# Designing a nanobody against holo-ACP synthase

The target was holo-ACP synthase from Pseudomonas aeruginosa: MPESIIKGHGLDIVDVDEFATLFSGEKITFLSRYFTEKELSATPNDQRRFSRLAGRFAAKEATLKALMTAWGDGVSFTDVEILNHSTGAPWVRLHRKLDALAKDKGISEFHISISHTEKLAVASSIAISAS

The starting nanobody, numbered sequentially along its chain, was: QVQLVESGGGSVQPGGSLRLSCVVSGYSVSKLLIGWFRQVPGKGLEWVSGIRQSEGKIYYADSVKGRFTISQDNAKNTVYLQMNSLKPEDTAMYYCAATDSSSRYKMLFQYWGKGTQVTVSS

The predicted pose of the binder on its target:
């Protein structure tokens, strides 16, 4: 029988107000340092924008934890891209060194979940080897 | 209140060297996580190197490992990036960035300099 094996798990929590203050005023241009254009254009520019972006950031952190690696080891925040299926469910695309690392570890997919309120964003990421 | 000022950029030939400086004011550099980033016009921001002195850890991107050295001088409140064996592909605007080393959002940098241009051409 084919086996799915959990290769790692990560969880992260982000305070939405603290996250939003990092991009206040002219610092709004800093978002492109952490999110791809695709991620930014897919996030509606409404009153919940920063809770949604905080959720994506939490998902990036959770995915790195599931890979048991760190941002300062030759990876960029845009190397973990959090996208949505047409159903709205989030999924992860890895790029460059991080994609190669996941393949070397035998990871075929990530199952991610994101939840947020006005004040907190939470994400989990489970790294899975597929059969 | 925390301010970062980069200097030391310029034009050099391939194989040359430059030393970038990031002078920090308004906070002790010893309490910061500091990184260098670079950006080529029309391309995304690329992480280059980082120093987390509180944990005694130094990091480099694979593309610069062995050629670049990051260091920190607490007395001058300054971080340096020594860049040796420069290549044309190292041409970019270089930014230093910092966040409090106790921040739960490690690598989400709160403070950025305005950048210093490095150009490597024959």
């Amino acid at each position: 029988m084919p086996e799915s094996i959990i290769k790692g798990h990560g969880l992260d929590i982000v305070d939405v107000d603290e996250f939003a203050t990092l991009f206040s005023g002219e610092k709004i241009t800093f978002l492109s340092r952490y999110f791809t254009e695709k991620e930014l254009s897919a996030t509606p520019n409404d009153q919940r924008r920063f809770s949604r972006l905080a959720g994506r950031f939490a998902a990036k952190e959770a995915t790195l934890k599931a890979l048991m690696t760190a941002w300062g080891d030759g990876v960029s925040f845009t190397d973990v891209e959090i996208l949505n299926h047409s159903t709205g469910a989030p999924w992860v695309r890895l790029h460059r060194k991080l994609d190669a690392l996941a393949k070397d570890k035998g990871i075929s997919e990530f199952h991610i979940s994101i939840s947020h309120t006005e004040k907190l964003a939470v994400a989990s990421s489970i790294a899975i080897s597929a059969s | 209140q925390v301010q970062l000022v980069e200097s030391g950029g310029g034009s050099v030939q391939p194989g040359g060297s430059l030393r970038l400086s990031c002078v920090v004011s308004g906070y002790s550099v010893s309490k910061l996580l500091i990184g260098w980033f670079r950006q080529v016009p029309g391309k995304g921001l690329e992480w280059v190197s980082g120093i987390r002195q509180s944990e005694g850890k130094i990091y480099y991107a694979d593309s610069v490992k062995g050629r670049f050295t990051i260091s920190q001088d607490n007395a001058k409140n300054t971080v340096y990036l020594q860049m040796n064996s420069l290549k044309p592909e190292d041409t970019a605007m270089y930014y230093c960035a910092a966040t409090d080393s106790s921040s739960r959002y490690k690598m989400l940098f709160q403070y950025w300099g305005k950048g210093t241009q490095v150009t490597v051409s024959s």

All structures and binding outcomes here were predicted by a model rather than measured.

## The CDR3 loop around position 108

The first mutant carried Leu108Val in the binder's CDR3 loop. The starting design had no reliable placement on the target, so the leucine's contacts were unknown. Following the substitution, the complex showed impaired predicted binding. The mutant could not be placed either, leaving the loss unexplained.

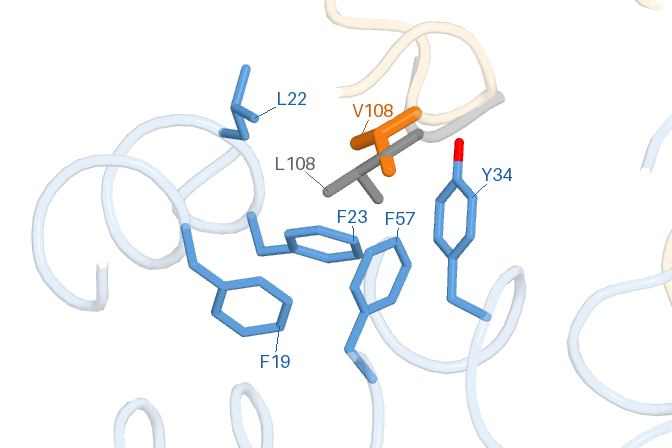
Leu108Val near target Phe19, Leu22, Tyr34 and Phe57, with the old side chain gray, the new one orange and target residues blue. The close-ups each come from a single predicted structure, whose polar contacts are dashed; the discussion ignores those that don't recur across predictions.

The next mutant paired Arg104His with Leu108Tyr, again at positions with no known partners. Relative to the incumbent, the best design so far, predicted binding deteriorated. No trustworthy structure showed whether the cost came from reduced charge at 104 or added bulk at 108.

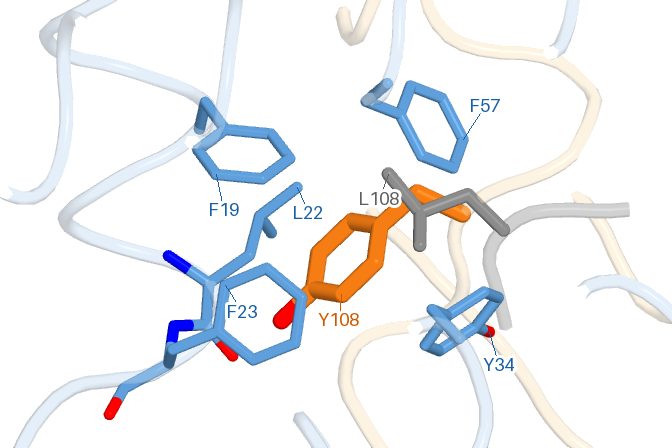
Leu108Tyr beside target Phe19, Leu22, Phe23, Tyr34 and Phe57.

Tyr105Arg, Leu108Val and Gln110Val were then made together in the same unplaced loop. Modelled binding was worse than that of the starting design, which remained the incumbent. Once more, there were no dependable contacts to interpret.

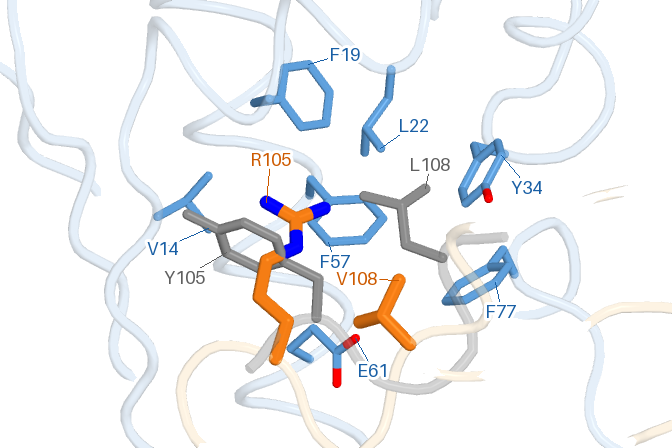
Leu108Val and Tyr105Arg with target Val14, Phe19, Leu22, Tyr34 and Glu61.

## CDR2 and position 107

Arg52Lys in CDR2 came with Met107His in CDR3, and neither original residue had defined contacts. The prediction flagged a gain in affinity, and this mutant became the incumbent.

The binder now had a credible position on the target. Its His107 made a backbone hydrogen bond to target Tyr34 and rested against target Trp71 and Phe77, while its Lys52 made no consistent contact. A flat histidine ring plausibly suits those aromatic neighbours, although neither substitution was tested alone.

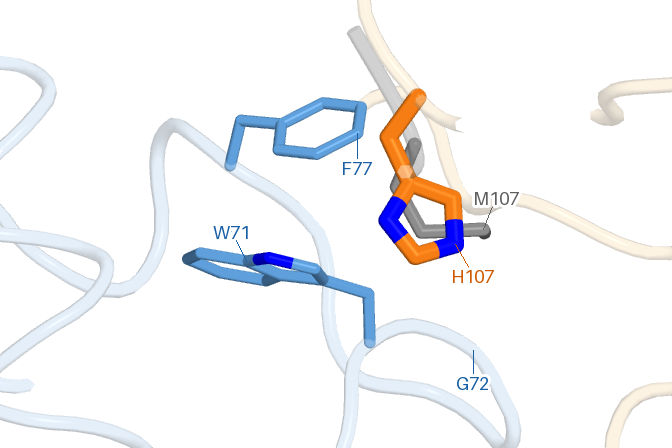
Met107His beside target Trp71, Gly72 and Phe77.

## The patch around target Phe19, Leu22 and Tyr34

Tyr105Ala and Phe109Lys replaced two aromatic residues. Binder Tyr105 had lain against target Val14 and Glu18 and hydrogen-bonded to the backbone of Asp15, while binder Phe109 had made a backbone hydrogen bond to target Tyr34. Predicted binding deteriorated sharply, and the binder's placement became uncertain. Alanine could not supply tyrosine's surface or hydroxyl group, a likely cost, though the new lysine may also have contributed.

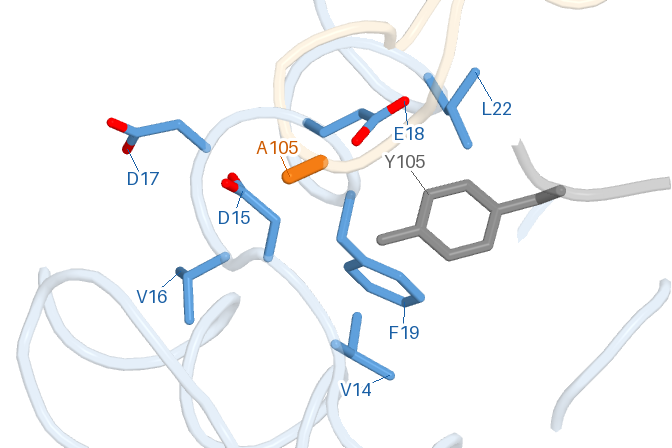
Tyr105Ala, overlaid on the earlier design's pose, with target Val14, Asp15 and Glu18.

Leu108Val was then tried alone on the incumbent, whose leucine nestled among target Phe19, Leu22, Tyr34 and Phe57. The computed verdict was much worse binding, with no reliable arrangement of the complex. Valine is a carbon shorter and may have failed to fill this hydrophobic patch from the loop as it then sat.

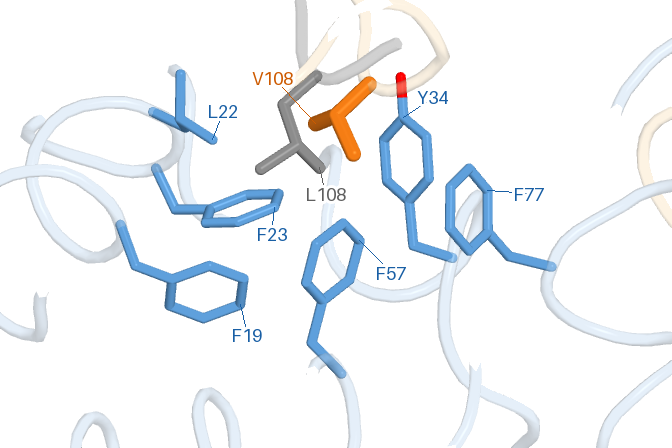
Leu108Val among target Phe19, Leu22, Phe23, Tyr34, Phe57 and Phe77.

Another mutant combined Tyr105Val, Leu108Val and Phe109Tyr. These altered the tyrosine by target Val14 and Glu18, the leucine in the hydrophobic patch, and the phenylalanine bonded through its backbone to target Tyr34. Following these substitutions, the complex showed improved predicted binding, and all three were carried forward.

Binder Val105 now met target Glu18, Phe19 and Leu22, and binder Val108 met target Leu22, Phe23, Tyr34 and Phe57. Binder Tyr109 kept the backbone bond. New hydrogen bonds joined binder Ser103 to target Glu18 and binder His107 to target Glu61. Since Leu108Val had hurt on its own, its companions probably let the loop settle differently, with the two valines sharing the patch.

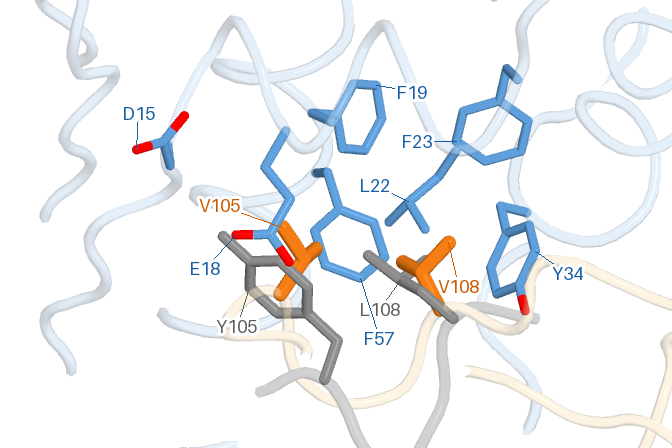
Leu108Val and Tyr105Val with target Glu18, Phe19, Leu22, Phe23, Tyr34 and Phe57.

Val108Ala shortened the side chain that touched target Leu22, Phe23, Tyr34 and Phe57. Relative to the new incumbent, modelled binding deteriorated. Alanine reached only Phe57, suggesting that a methyl group was too small to cover this surface.

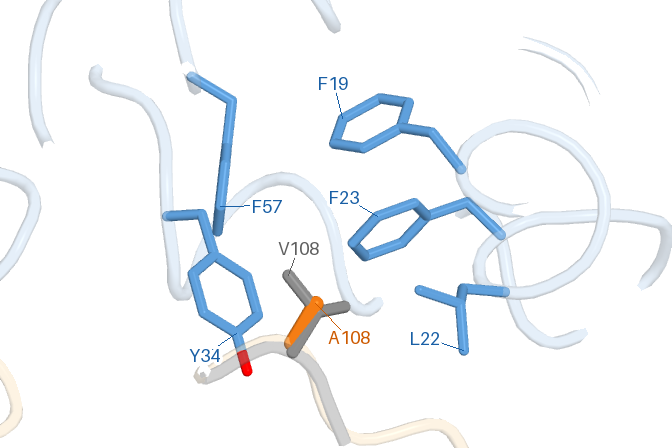
Val108Ala facing target Phe19, Leu22, Phe23, Tyr34 and Phe57.

## The charged residues around the patch

Lys106Arg, Gln110His and Tyr111Phe came next. Binder Lys106 had grazed target Phe57 and Glu61, binder Gln110 had leaned on target Leu22 and Lys27, and binder Tyr111 had just reached that same lysine. Predicted binding was far worse than the incumbent's. Yet the new arginine and histidine kept the same partners, and the phenylalanine sat more fully against target Lys27. The contacts did not explain the loss.

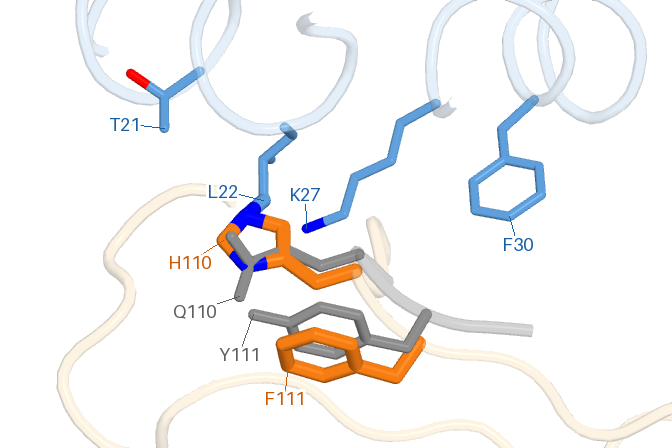
Gln110His and Tyr111Phe near target Thr21, Leu22, Lys27 and Phe30.

Ser103Asn and Arg104Tyr changed the residues facing an acidic part of the target. The serine had hydrogen-bonded to target Glu18, and the arginine had formed salt bridges with target Asp15 and Glu18, plus a backbone hydrogen bond to the latter. The model flagged a large loss of affinity and could no longer place the binder reliably. Tyrosine cannot replace arginine's positive charge, which is a likely reason, although the asparagine's effect could not be separated.

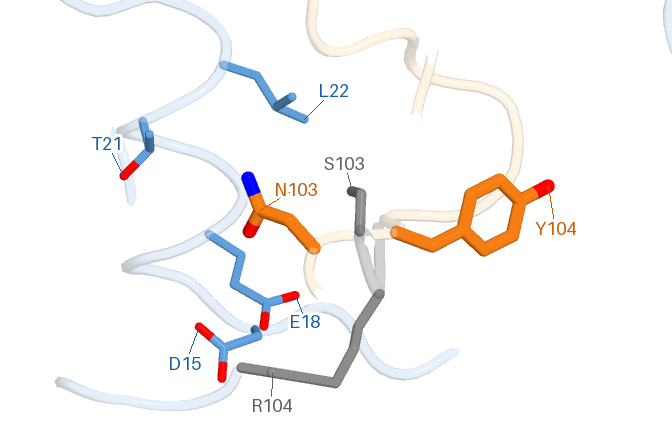
Arg104Tyr and Ser103Asn beside target Asp15, Glu18, Thr21 and Leu22.

Tyr109Lys and Tyr111Arg exchanged two rings for basic side chains. The first tyrosine had made the backbone bond to target Tyr34, and the second had brushed target Lys27. Computed binding deteriorated greatly, and no dependable complex emerged. Positive charge near target Lys27 may have been unfavourable. Both mutants with lysine at 109 had now fared badly, hinting that a ring there supports the loop's shape, though each carried another substitution.

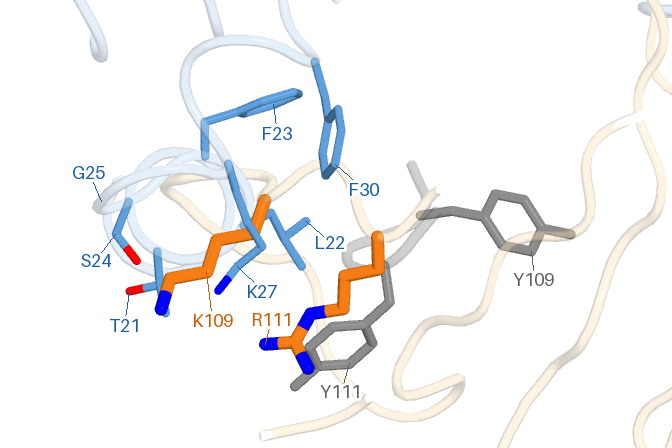
Tyr109Lys and Tyr111Arg, overlaid on the earlier design's pose, near target Leu22, Phe23, Lys27 and Phe30.

Arg104Glu, Val108Thr and Gln110Asn altered the salt-bridging arginine, the valine in the hydrophobic patch and the glutamine against target Leu22 and Lys27. The predicted verdict was far weaker binding, with the binder's position unresolved. Each substitution offered a possible cause: glutamate could repel target Asp15 and Glu18, threonine brings a hydroxyl to a greasy surface, and asparagine has less reach than glutamine.

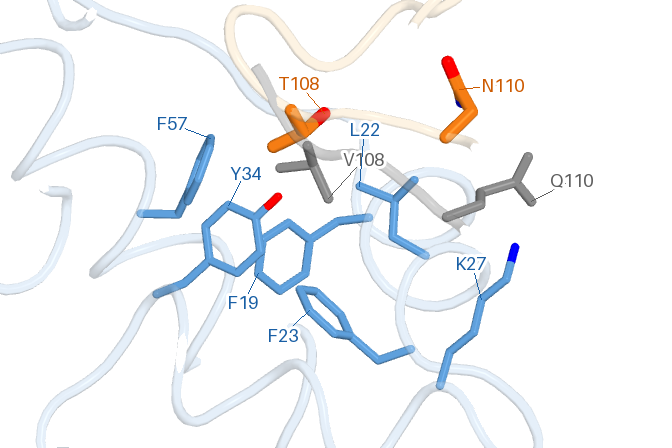
Val108Thr and Gln110Asn with target Leu22, Phe23, Lys27, Tyr34 and Phe57.

Ser103Ile and Val108Asp replaced the serine bonded to target Glu18 and the valine among target Leu22, Phe23, Tyr34 and Phe57. Following this pair, modelled binding was severely impaired, and no contacts could be assigned with confidence. Burying aspartate among hydrophobic groups would probably be costly, and isoleucine lacks serine's hydrogen-bonding hydroxyl. Either or both could have mattered.

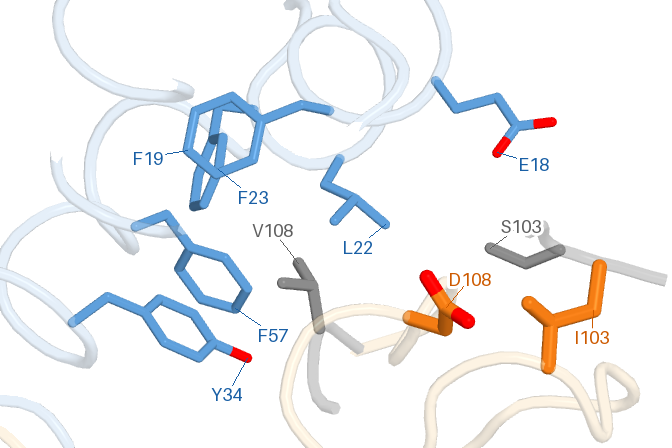
Val108Asp and Ser103Ile with target Glu18, Leu22, Phe23, Tyr34 and Phe57.

## The surface by target Thr21 and Leu22

Thr99Val swapped a hydroxyl for a methyl group on a CDR3 residue that only skimmed target Leu22. Relative to the incumbent, predicted binding improved, and the substitution was kept. The valine's own contact remained marginal, but binder Gln110 gained a hydrogen bond to the backbone of target Thr21. The benefit may therefore have been indirect, through a small adjustment of the loop.

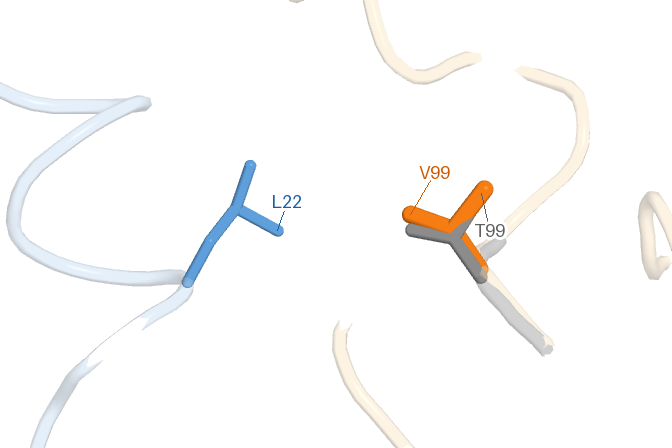
Thr99Val beside target Leu22.

Lys106Val and Gln110Phe were made on that design. The lysine had lightly touched target Phe57 and Glu61, while the glutamine had bonded to target Thr21 and rested on Leu22 and Lys27. Computed binding was far worse than the incumbent's, and the binder had no convincing placement. Phenylalanine cannot reproduce the hydrogen bonding of a glutamine side chain, which may explain part of the loss, but the lysine could have mattered more than its light contacts implied.

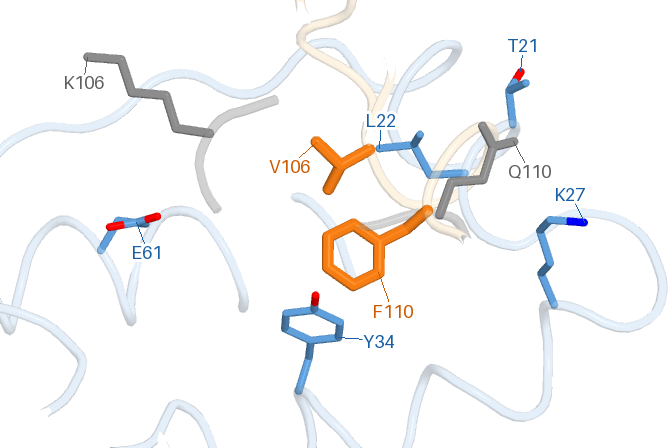
Gln110Phe and Lys106Val, overlaid on the earlier design's pose, with target Thr21, Leu22, Lys27 and Glu61.

## The whole interface

The best design carried Arg52Lys, Thr99Val, Tyr105Val, Met107His, Leu108Val and Phe109Tyr: QVQLVESGGGSVQPGGSLRLSCVVSGYSVSKLLIGWFRQVPGKGLEWVSGIKQSEGKIYYADSVKGRFTISQDNAKNTVYLQMNSLKPEDTAMYYCAAVDSSSRVKHVYQYWGKGTQVTVSS

It was predicted to bind far better than the starting nanobody, with moderate confidence in the modelled interface. The unchanged framework also took part: binder Trp112 lay against target Phe30, Arg33 and Tyr34, while binder Glu46, Trp47, Asp62 and Ser63 met the target's loop from Gly72 to Gly74.

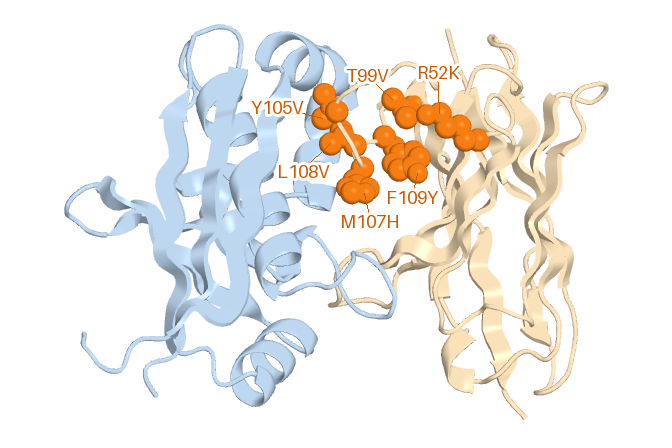
The final complex, with the target pale blue, the binder pale orange and the side chains that differ from the start as orange spheres.

For this target, the predictions favour a CDR3 that covers the hydrophobic patch and makes polar contacts around it. Binder positions 105 and 108 supplied the cover as a pair of valines, but valine at 108 was favoured only alongside Val105 and Tyr109. Histidine at 107 suited target Trp71, Phe77 and Glu61, and valine was preferred to threonine at 99.

Around the patch, the predictions favour keeping binder Ser103 and a positive Arg104 opposite the target's acidic Asp15 and Glu18, along with lysine at 106, an aromatic ring at 109 and a hydrogen-bonding glutamine at 110. They argue against a tiny, polar or charged side chain at 108, a lost or reversed charge at 104, and basic residues at 109 and 111. Most of these preferences came from combined substitutions, so they are best read as applying to the loop as a whole.